A helical minibinder and its mutants against an Adlercreutzia leucine-rich repeat protein

The starting design is a 91-residue minibinder that lays its first and fourth helices against a leucine-rich repeat domain-containing protein from Adlercreutzia, covering loops and a short strand near the start of the target chain. None of these binders has been made or assayed, so every structure and outcome here is computed.

Target sequence: MTLYKPSFGAERPKVITIPREFTGIADRAFEGWTSLQKVILPKGIEYIGHNAFNGCSSLQSVDIPKSVKEIGDWAFKECCSLRSVVIPEGVKKYPGLRSRGASTFDR

Starting binder: MYSVRKMLESVIKYVEKHDSPISKKVLKVWKDVLDAINKDPNVDKQKVYDDLVNLLDEIRADAKKPGPKRAVIEWIFNTYILVQVVQEKMQ

Predicted complex (target, then binder):
């Protein structure tokens, strides 16, 4: 199952746990969720789409499970509060372009 | 419960266009919860939680049936997030 942009209006949670049914996060699914502080990804997640968390400026942490095989371009672009994220060994499709945040990607 | 009310107001619109047994259940439960919150500022949060959890179980069961899953998947996510937020309001 792929999670697409949720249908919530301006009121969005600060902490979310993605249900276990989801094996992917679509492109831009959480784009612009400026209040999102923490996301807990399910153990069976396989991919994170392009710009999936672009603009999550309050996102402080994300643990990327070892099940993730692909992370899209700019997935954590403008995640200015994210100090570091550990990319699992073997992740494919990681172009040279990164988020503009100073510590958004750390392998 | 203000955030729960606002979330429900936002998502109800996306279910109203569907006409299936499960979409009617989702709509009824979401509207009943919304009405309960609007009627009583001291709404029974445990009852709201239980109703949403029961709905989530029903949506998950429907998702196992053959057929298109796109809307049902969205309702799983929306209902799951509502459960999380209500649970946070309960402590």
């Amino acid at each position: 199952m792929t999670l697409y942009k949720p249908s919530f209006g301006a009121e969005r949670p600060k902490v979310i746990t993605i249900p276990r049914e989801f094996t992917g996060i679509a492109d831009r699914a959480f784009e612009g969720w400026t209040s999102l502080q923490k996301v807990i990804l399910p153990k069976g997640i396989e991919y994170i789409g392009h710009n999936a968390f672009n603009g999550c400026s309050s996102l402080q942490s994300v643990d990327i499970p070892k099940s993730v095989k692909e992370i899209g371009d700019w997935a954590f672009k403008e995640c200015c509060s994210l100090r570091s994220v550990v990319i699992p060994e073997g992740v494919k499709k990681y172009p040279g372009l990164r988020s503009r945040g100073a510590s958004t990607f750390d392998r | 419960m203000y955030s729960v009310r606002k979330m429900l107001e936002s998502v109800i619109k996306y279910v109203e266009k569907h006409d299936s047994p499960i979409s009617k259940k989702v709509l009824k439960v979401w509207k009943d919860v919304l009405d309960a919150i609007n009627k009583d500022p001291n709404v029974d949060k445990q009852k709201v939680y239980d109703d949403l959890v029961n709905l989530l179980d029903e949506i998950r069961a429907d998702a196992k049936k053959p057929g298109p899953k796109r809307a049902v998947i969205e309702w799983i996510f929306n209902t799951y997030i509502l459960v999380q937020v209500v649970q946070e309001k309960m402590q």

On helix 4, the binder's Phe77 sits among the target's Leu3, Pro6, Phe8, Pro19, Phe22 and Phe30. Target Phe8 is in turn surrounded by the binder's Met7, Ser10, Val11, Asn78 and Ile81. From helix 3, binder Arg60 forms a salt bridge with target Glu21, close to the like charge of target Arg20. Each mutant is built on and compared with the best design so far, the reference.

Mutating isoleucine 76 to tyrosine and glutamine 84 to leucine decreases predicted affinity. Both original residues only graze the target, Ile76 at Glu21 and Gln84 along the strand from Val15 to Thr17. The mutant cannot be placed reliably, and those light contacts do not explain the loss.

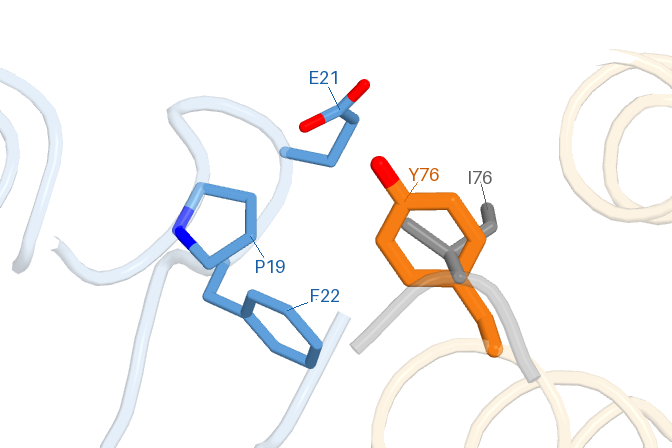
Isoleucine 76 to tyrosine near target Pro19, Glu21 and Phe22, with the old side chain gray, the new one orange and target residues blue. Throughout, dashed lines are the polar contacts of just the one model drawn; the text follows the consensus of the predictions, so the two can differ.

With isoleucine 73 to phenylalanine and isoleucine 81 to glutamine, predicted affinity increases, and this mutant becomes the reference. Phe73 keeps the contacts with target Met1 and Phe22 and adds Glu21. Gln81 still lies against target Phe8 and Ile16, giving up Pro13 but gaining a hydrogen bond to the backbone of Thr17. Binder Ile76 also picks up target Pro19. An amide is a natural partner for a strand's backbone, though either mutation could be responsible for the gain.

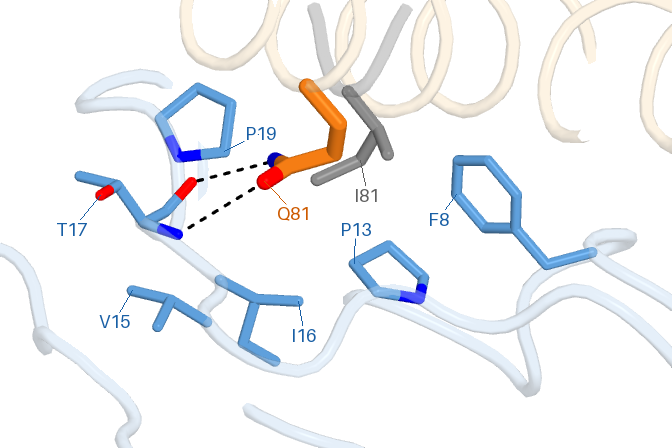
Isoleucine 81 to glutamine beside target Phe8, Pro13, Ile16 and Thr17.

Changing arginine 60 to histidine and glutamine 81 to valine sharply decreases predicted affinity. No dependable pose emerges, but histidine is short and mostly neutral, a poor substitute in the salt bridge to target Glu21, and a valine side chain cannot hydrogen bond to target Thr17.

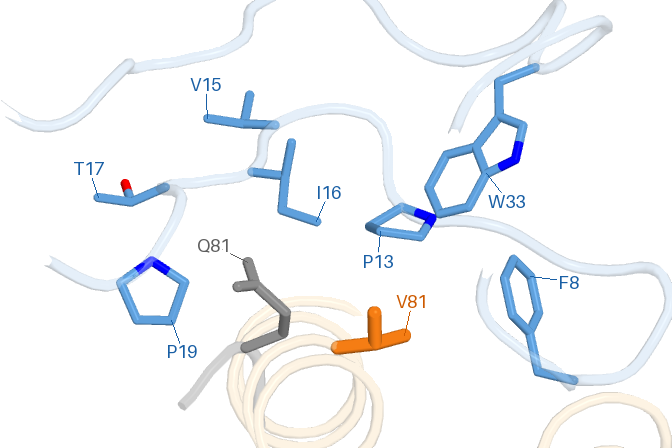
Glutamine 81 to valine, with target Phe8, Ile16 and Thr17.

The mutant carrying lysine 6 to glutamate and phenylalanine 73 to isoleucine underperforms badly in silico, and its position on the target is uncertain. Lys6 lies against target Glu11, so a glutamate there may be repelled. Returning to isoleucine at 73 may also give up the ring's contact with target Glu21.

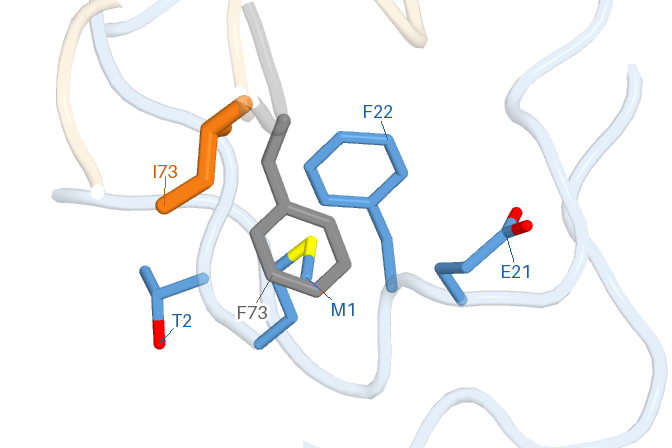
Phenylalanine 73 to isoleucine near target Met1, Glu21 and Phe22.

Serine 10 to glutamine, paired with phenylalanine 73 to methionine, decreases predicted affinity. Met73 touches the same target residues as the ring it replaces, while the contacts of helix 1 rearrange. Gln10 hydrogen bonds to target Ser7, whereas serine touches Phe8 and bonds to the backbone of Gly9. Binder Met7 and Val11 lose target Phe8, although binder Tyr2 now reaches it, and binder Lys6 leaves target Glu11. This suggests that a small residue at 10 helps seat the helix.

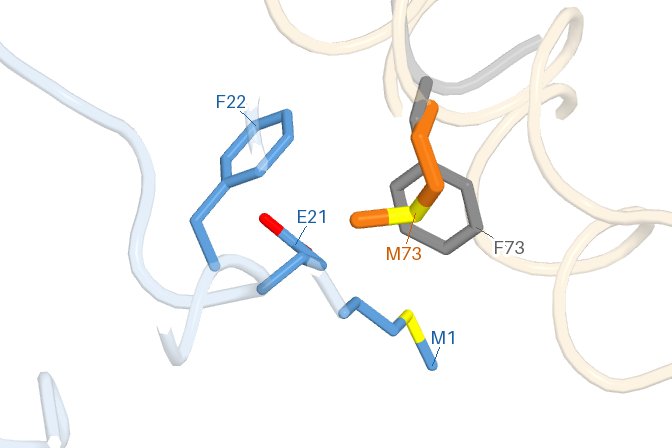
Phenylalanine 73 to methionine against target Met1, Glu21 and Phe22.

Taking arginine 60 to tryptophan and phenylalanine 73 to tyrosine brings a large decrease in predicted affinity, with no trustworthy pose. Tryptophan offers bulk but no charge to target Glu21, and tyrosine adds a hydroxyl near target Met1 and Phe22. Their effects cannot be separated.

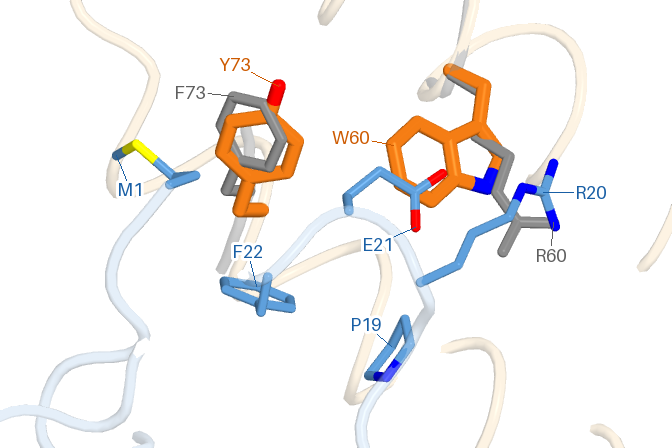
Arginine 60 to tryptophan and phenylalanine 73 to tyrosine, overlaid on the reference pose near target Met1, Arg20, Glu21 and Phe22.

With phenylalanine 77 to tyrosine and asparagine 78 to aspartate, the binder underperforms by a wide margin in silico. Tyr77 keeps target Leu3, Pro6, Pro19 and Phe22 but loses Phe8 and Phe30. Asp78 also leaves target Phe8 and only brushes Ser7. Helix 1 loosens too, as Lys6 loses target Glu11, Val11 loses target Phe8, and Ser10 loses its hydrogen bond. Burying a hydroxyl or a charge is probably costly in such hydrophobic surroundings.

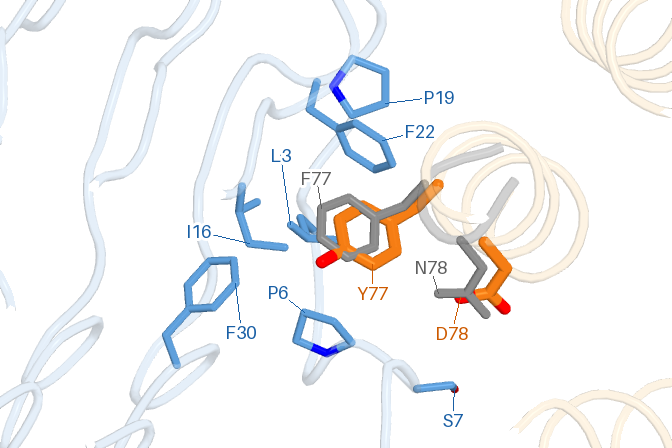
Phenylalanine 77 to tyrosine and asparagine 78 to aspartate among target Leu3, Pro6, Ser7, Phe22 and Phe30.

Mutating arginine 70 to glutamine and phenylalanine 73 to glutamine leaves predicted affinity about level, so the reference stays. Gln70 keeps little of the arginine's contact with target Tyr4. Gln73 drops target Glu21 but holds Met1 and Phe22, adds Leu3 and Tyr4, and hydrogen bonds to the Tyr4 backbone. Nearby, binder Ile76 gains target Met1, and binder Phe77 trades target Pro19 for Ile18. Gains and losses seem to cancel, and in this pairing position 73 need not be aromatic.

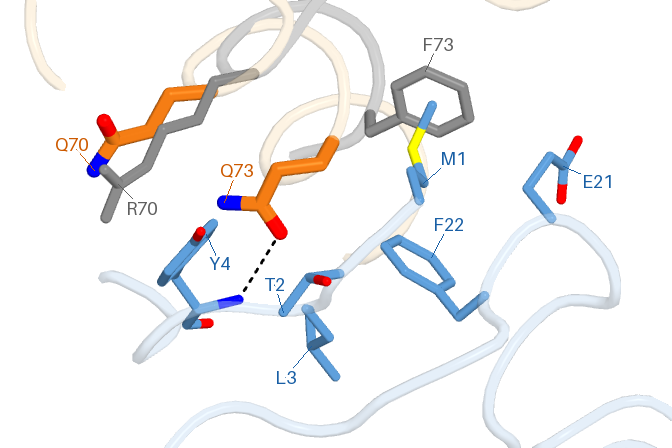
Arginine 70 to glutamine and phenylalanine 73 to glutamine beside target Met1, Leu3, Tyr4 and Phe22.

Arginine 60 to aspartate with arginine 70 to leucine greatly decreases predicted affinity. The complex is too uncertain to read, but aspartate would face target Glu21 with a like charge, and leucine may not reach target Tyr4 as arginine does.

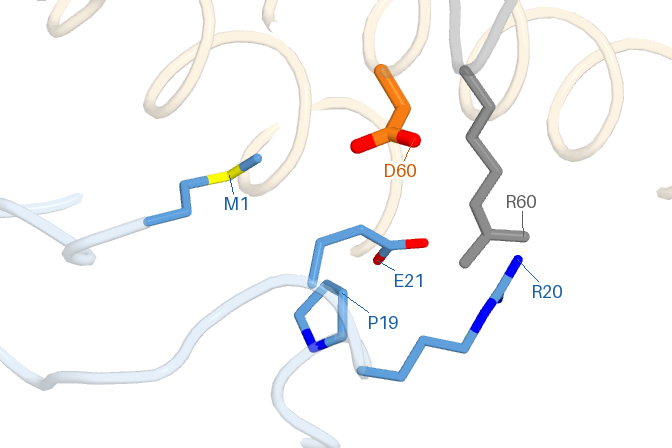
Arginine 60 to aspartate near target Arg20 and Glu21.

For tyrosine 14 to alanine and arginine 60 to glycine, predicted affinity decreases steeply, and no clear pose forms. Alanine removes the ring lying on target Ser7 and Gly9. Glycine removes the salt bridge to target Glu21 and may also destabilize helix 3.

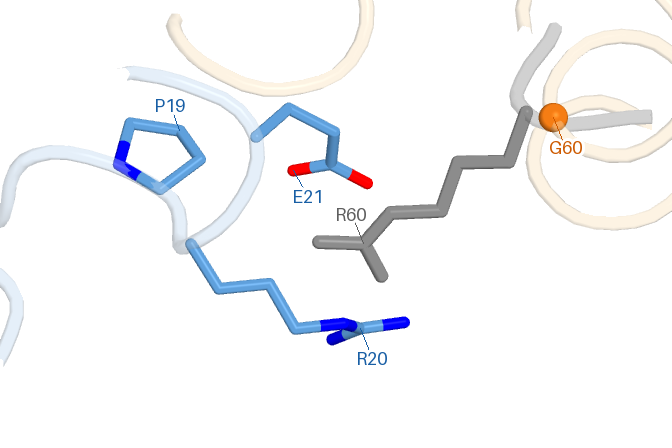
Arginine 60 to glycine, superimposed on the reference pose by target Pro19, Arg20 and Glu21.

The combination of isoleucine 76 to leucine and glutamine 81 to methionine strongly underperforms in silico and has no reliable placement. Leucine alters the shape presented to target Pro19 and Glu21. Methionine is about as long as glutamine but lacks its amide, so the hydrogen bond to target Thr17 may be what is missed.

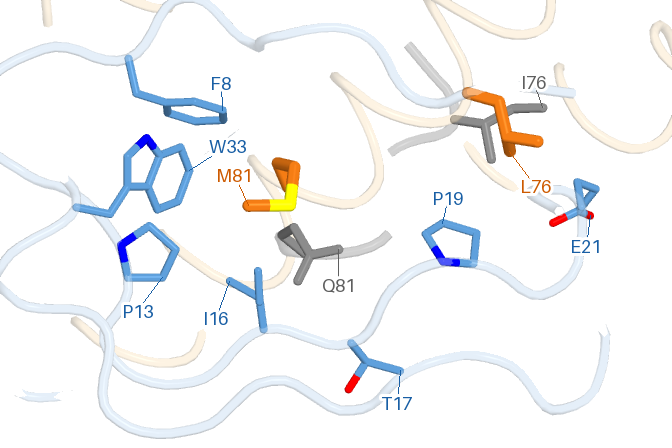
Isoleucine 76 to leucine and glutamine 81 to methionine, with target Phe8, Thr17, Pro19 and Glu21.

Changing arginine 70 to lysine and phenylalanine 77 to tyrosine produces a large decrease in predicted affinity and leaves the pose unresolved. Lysine preserves the charge beside target Tyr4, which makes the hydroxyl in the hydrophobic pocket the likelier cause. Both Tyr77 mutants fare poorly, though neither tests it alone.

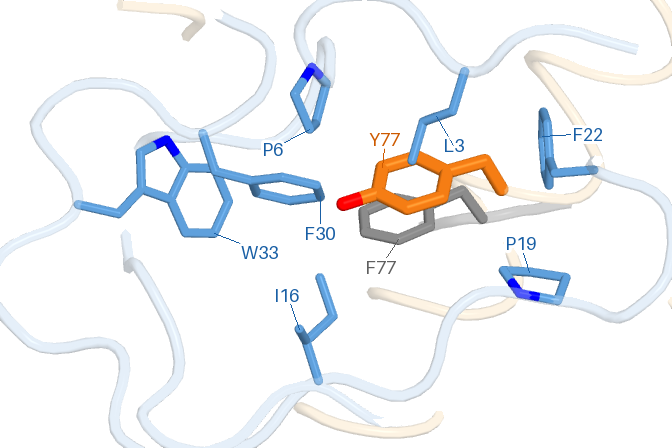
Phenylalanine 77 to tyrosine amid target Leu3, Pro6, Pro19, Phe22 and Phe30.

With tyrosine 14 to serine and arginine 60 to lysine, predicted affinity decreases. Ser14 loses target Gly9 and scarcely reaches Ser7, while Lys60 keeps the salt bridge to target Glu21 and avoids Arg20. Binder Phe73 and Ile76 lose target Glu21, and binder Phe77 loses target Pro19. New contacts, from binder Glu74 to target Pro6 and Ser7 and from Ile76 to target Met1, evidently do not compensate. Still, the loss is milder than in mutants lacking a positive charge at 60, which suggests that the charge matters.

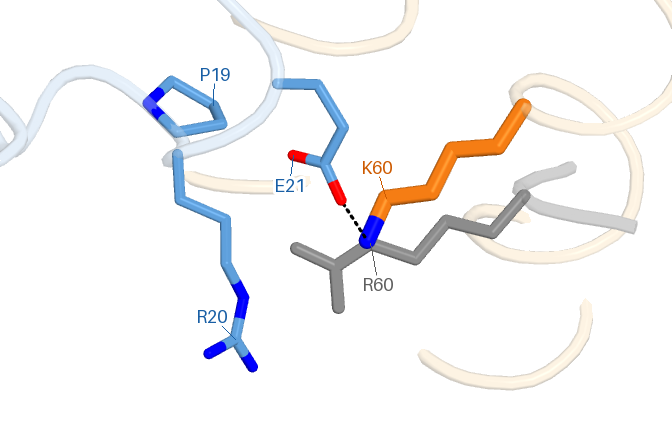
Arginine 60 to lysine beside target Pro19, Arg20 and Glu21.

A mutant with serine 10 to valine and arginine 60 to tyrosine underperforms heavily in silico. There is no convincing pose to inspect, but these side chains can supply neither the hydrogen bond to target Gly9 nor the salt bridge to target Glu21.

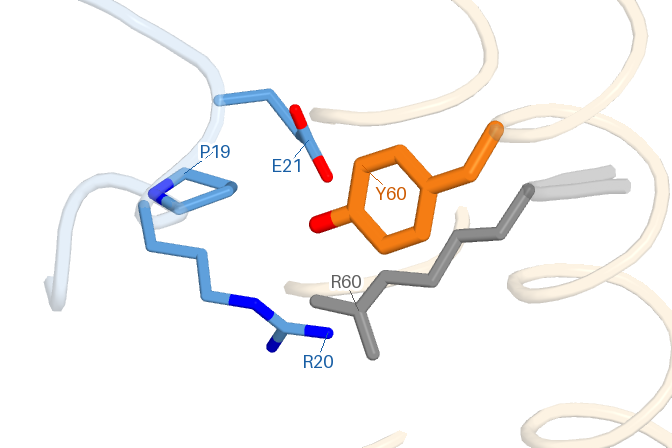
Arginine 60 to tyrosine near target Pro19, Arg20 and Glu21.

Serine 3 to leucine with tyrosine 14 to glutamate greatly increases predicted affinity, making this the new reference. Ser3 has no consistent target contact in the previous reference, whereas the leucine rests against target Glu11 and Arg12, plausibly on the nonpolar stems of their side chains. Glu14 keeps target Ser7 and lets go of Gly9. Binder Tyr2 also gains target Glu11, and binder Val85 gains target Pro13. Broader packing along this loop could explain the improvement, but neither mutation is tested alone.

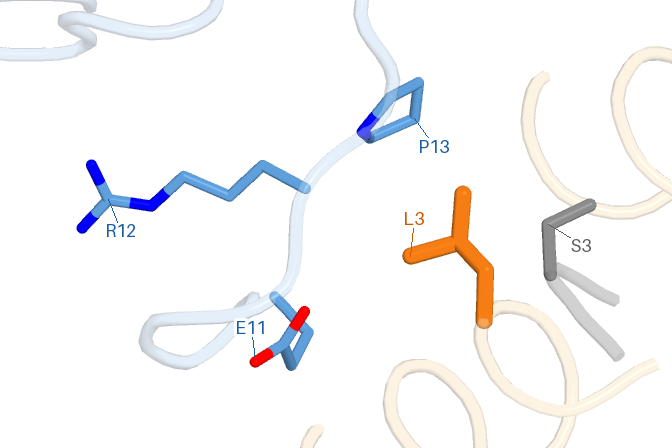
Serine 3 to leucine beside target Glu11, Arg12 and Pro13.

Mutating asparagine 78 to glycine and valine 85 to lysine sharply decreases predicted affinity, and the binder has no well-defined placement. Glycine removes a side chain that touches target Phe8 and may weaken helix 4, while lysine brings a charge to the nonpolar contact with target Pro13.

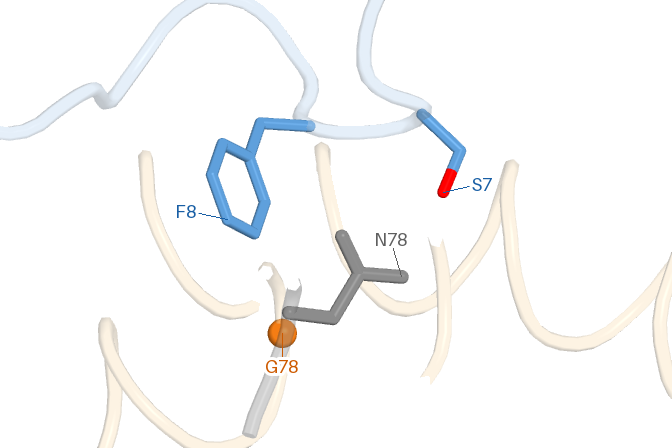
Asparagine 78 to glycine, laid onto the reference pose near target Ser7 and Phe8.

The best design overall carries serine 3 to leucine, tyrosine 14 to glutamate, isoleucine 73 to phenylalanine and isoleucine 81 to glutamine. It far outperforms the start in silico, and its interface is modelled with confidence.

Final binder: MYLVRKMLESVIKEVEKHDSPISKKVLKVWKDVLDAINKDPNVDKQKVYDDLVNLLDEIRADAKKPGPKRAVFEWIFNTYQLVQVVQEKMQ

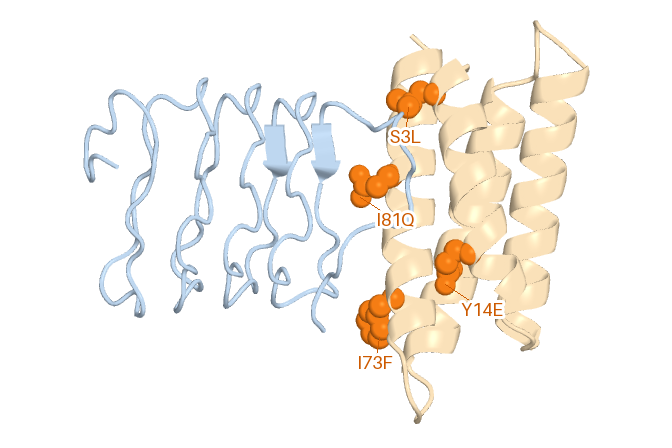
The whole final complex, with the target pale blue, the binder pale orange and side chains that differ from the start as orange spheres.

Since the mutations come in pairs, preferences at single positions remain inferences. The predictions favor a hydrophobic center, with binder Phe77 in the pocket lined by target Phe8, Phe22 and Phe30, and binder Met7, Val11 and Asn78 closing around Phe8. Around it they favor well-placed polar groups on the binder: a small serine at 10 for the target's Gly9 backbone, glutamine at 81 for its Thr17 backbone, and a positive charge at 60, probably best as arginine, for its Glu21. At the rim, binder Leu3 and Val85 extend nonpolar packing over target Glu11 to Pro13, position 14 accepts glutamate, and position 73 takes phenylalanine or, alongside Gln70, glutamine. The changes to avoid in the binder, by these predictions, are loss of the positive charge at 60, a hydroxyl on the ring at 77, larger residues at 10, nonpolar replacements at 81, aspartate or glycine at 78, glutamate at 6 and lysine at 85.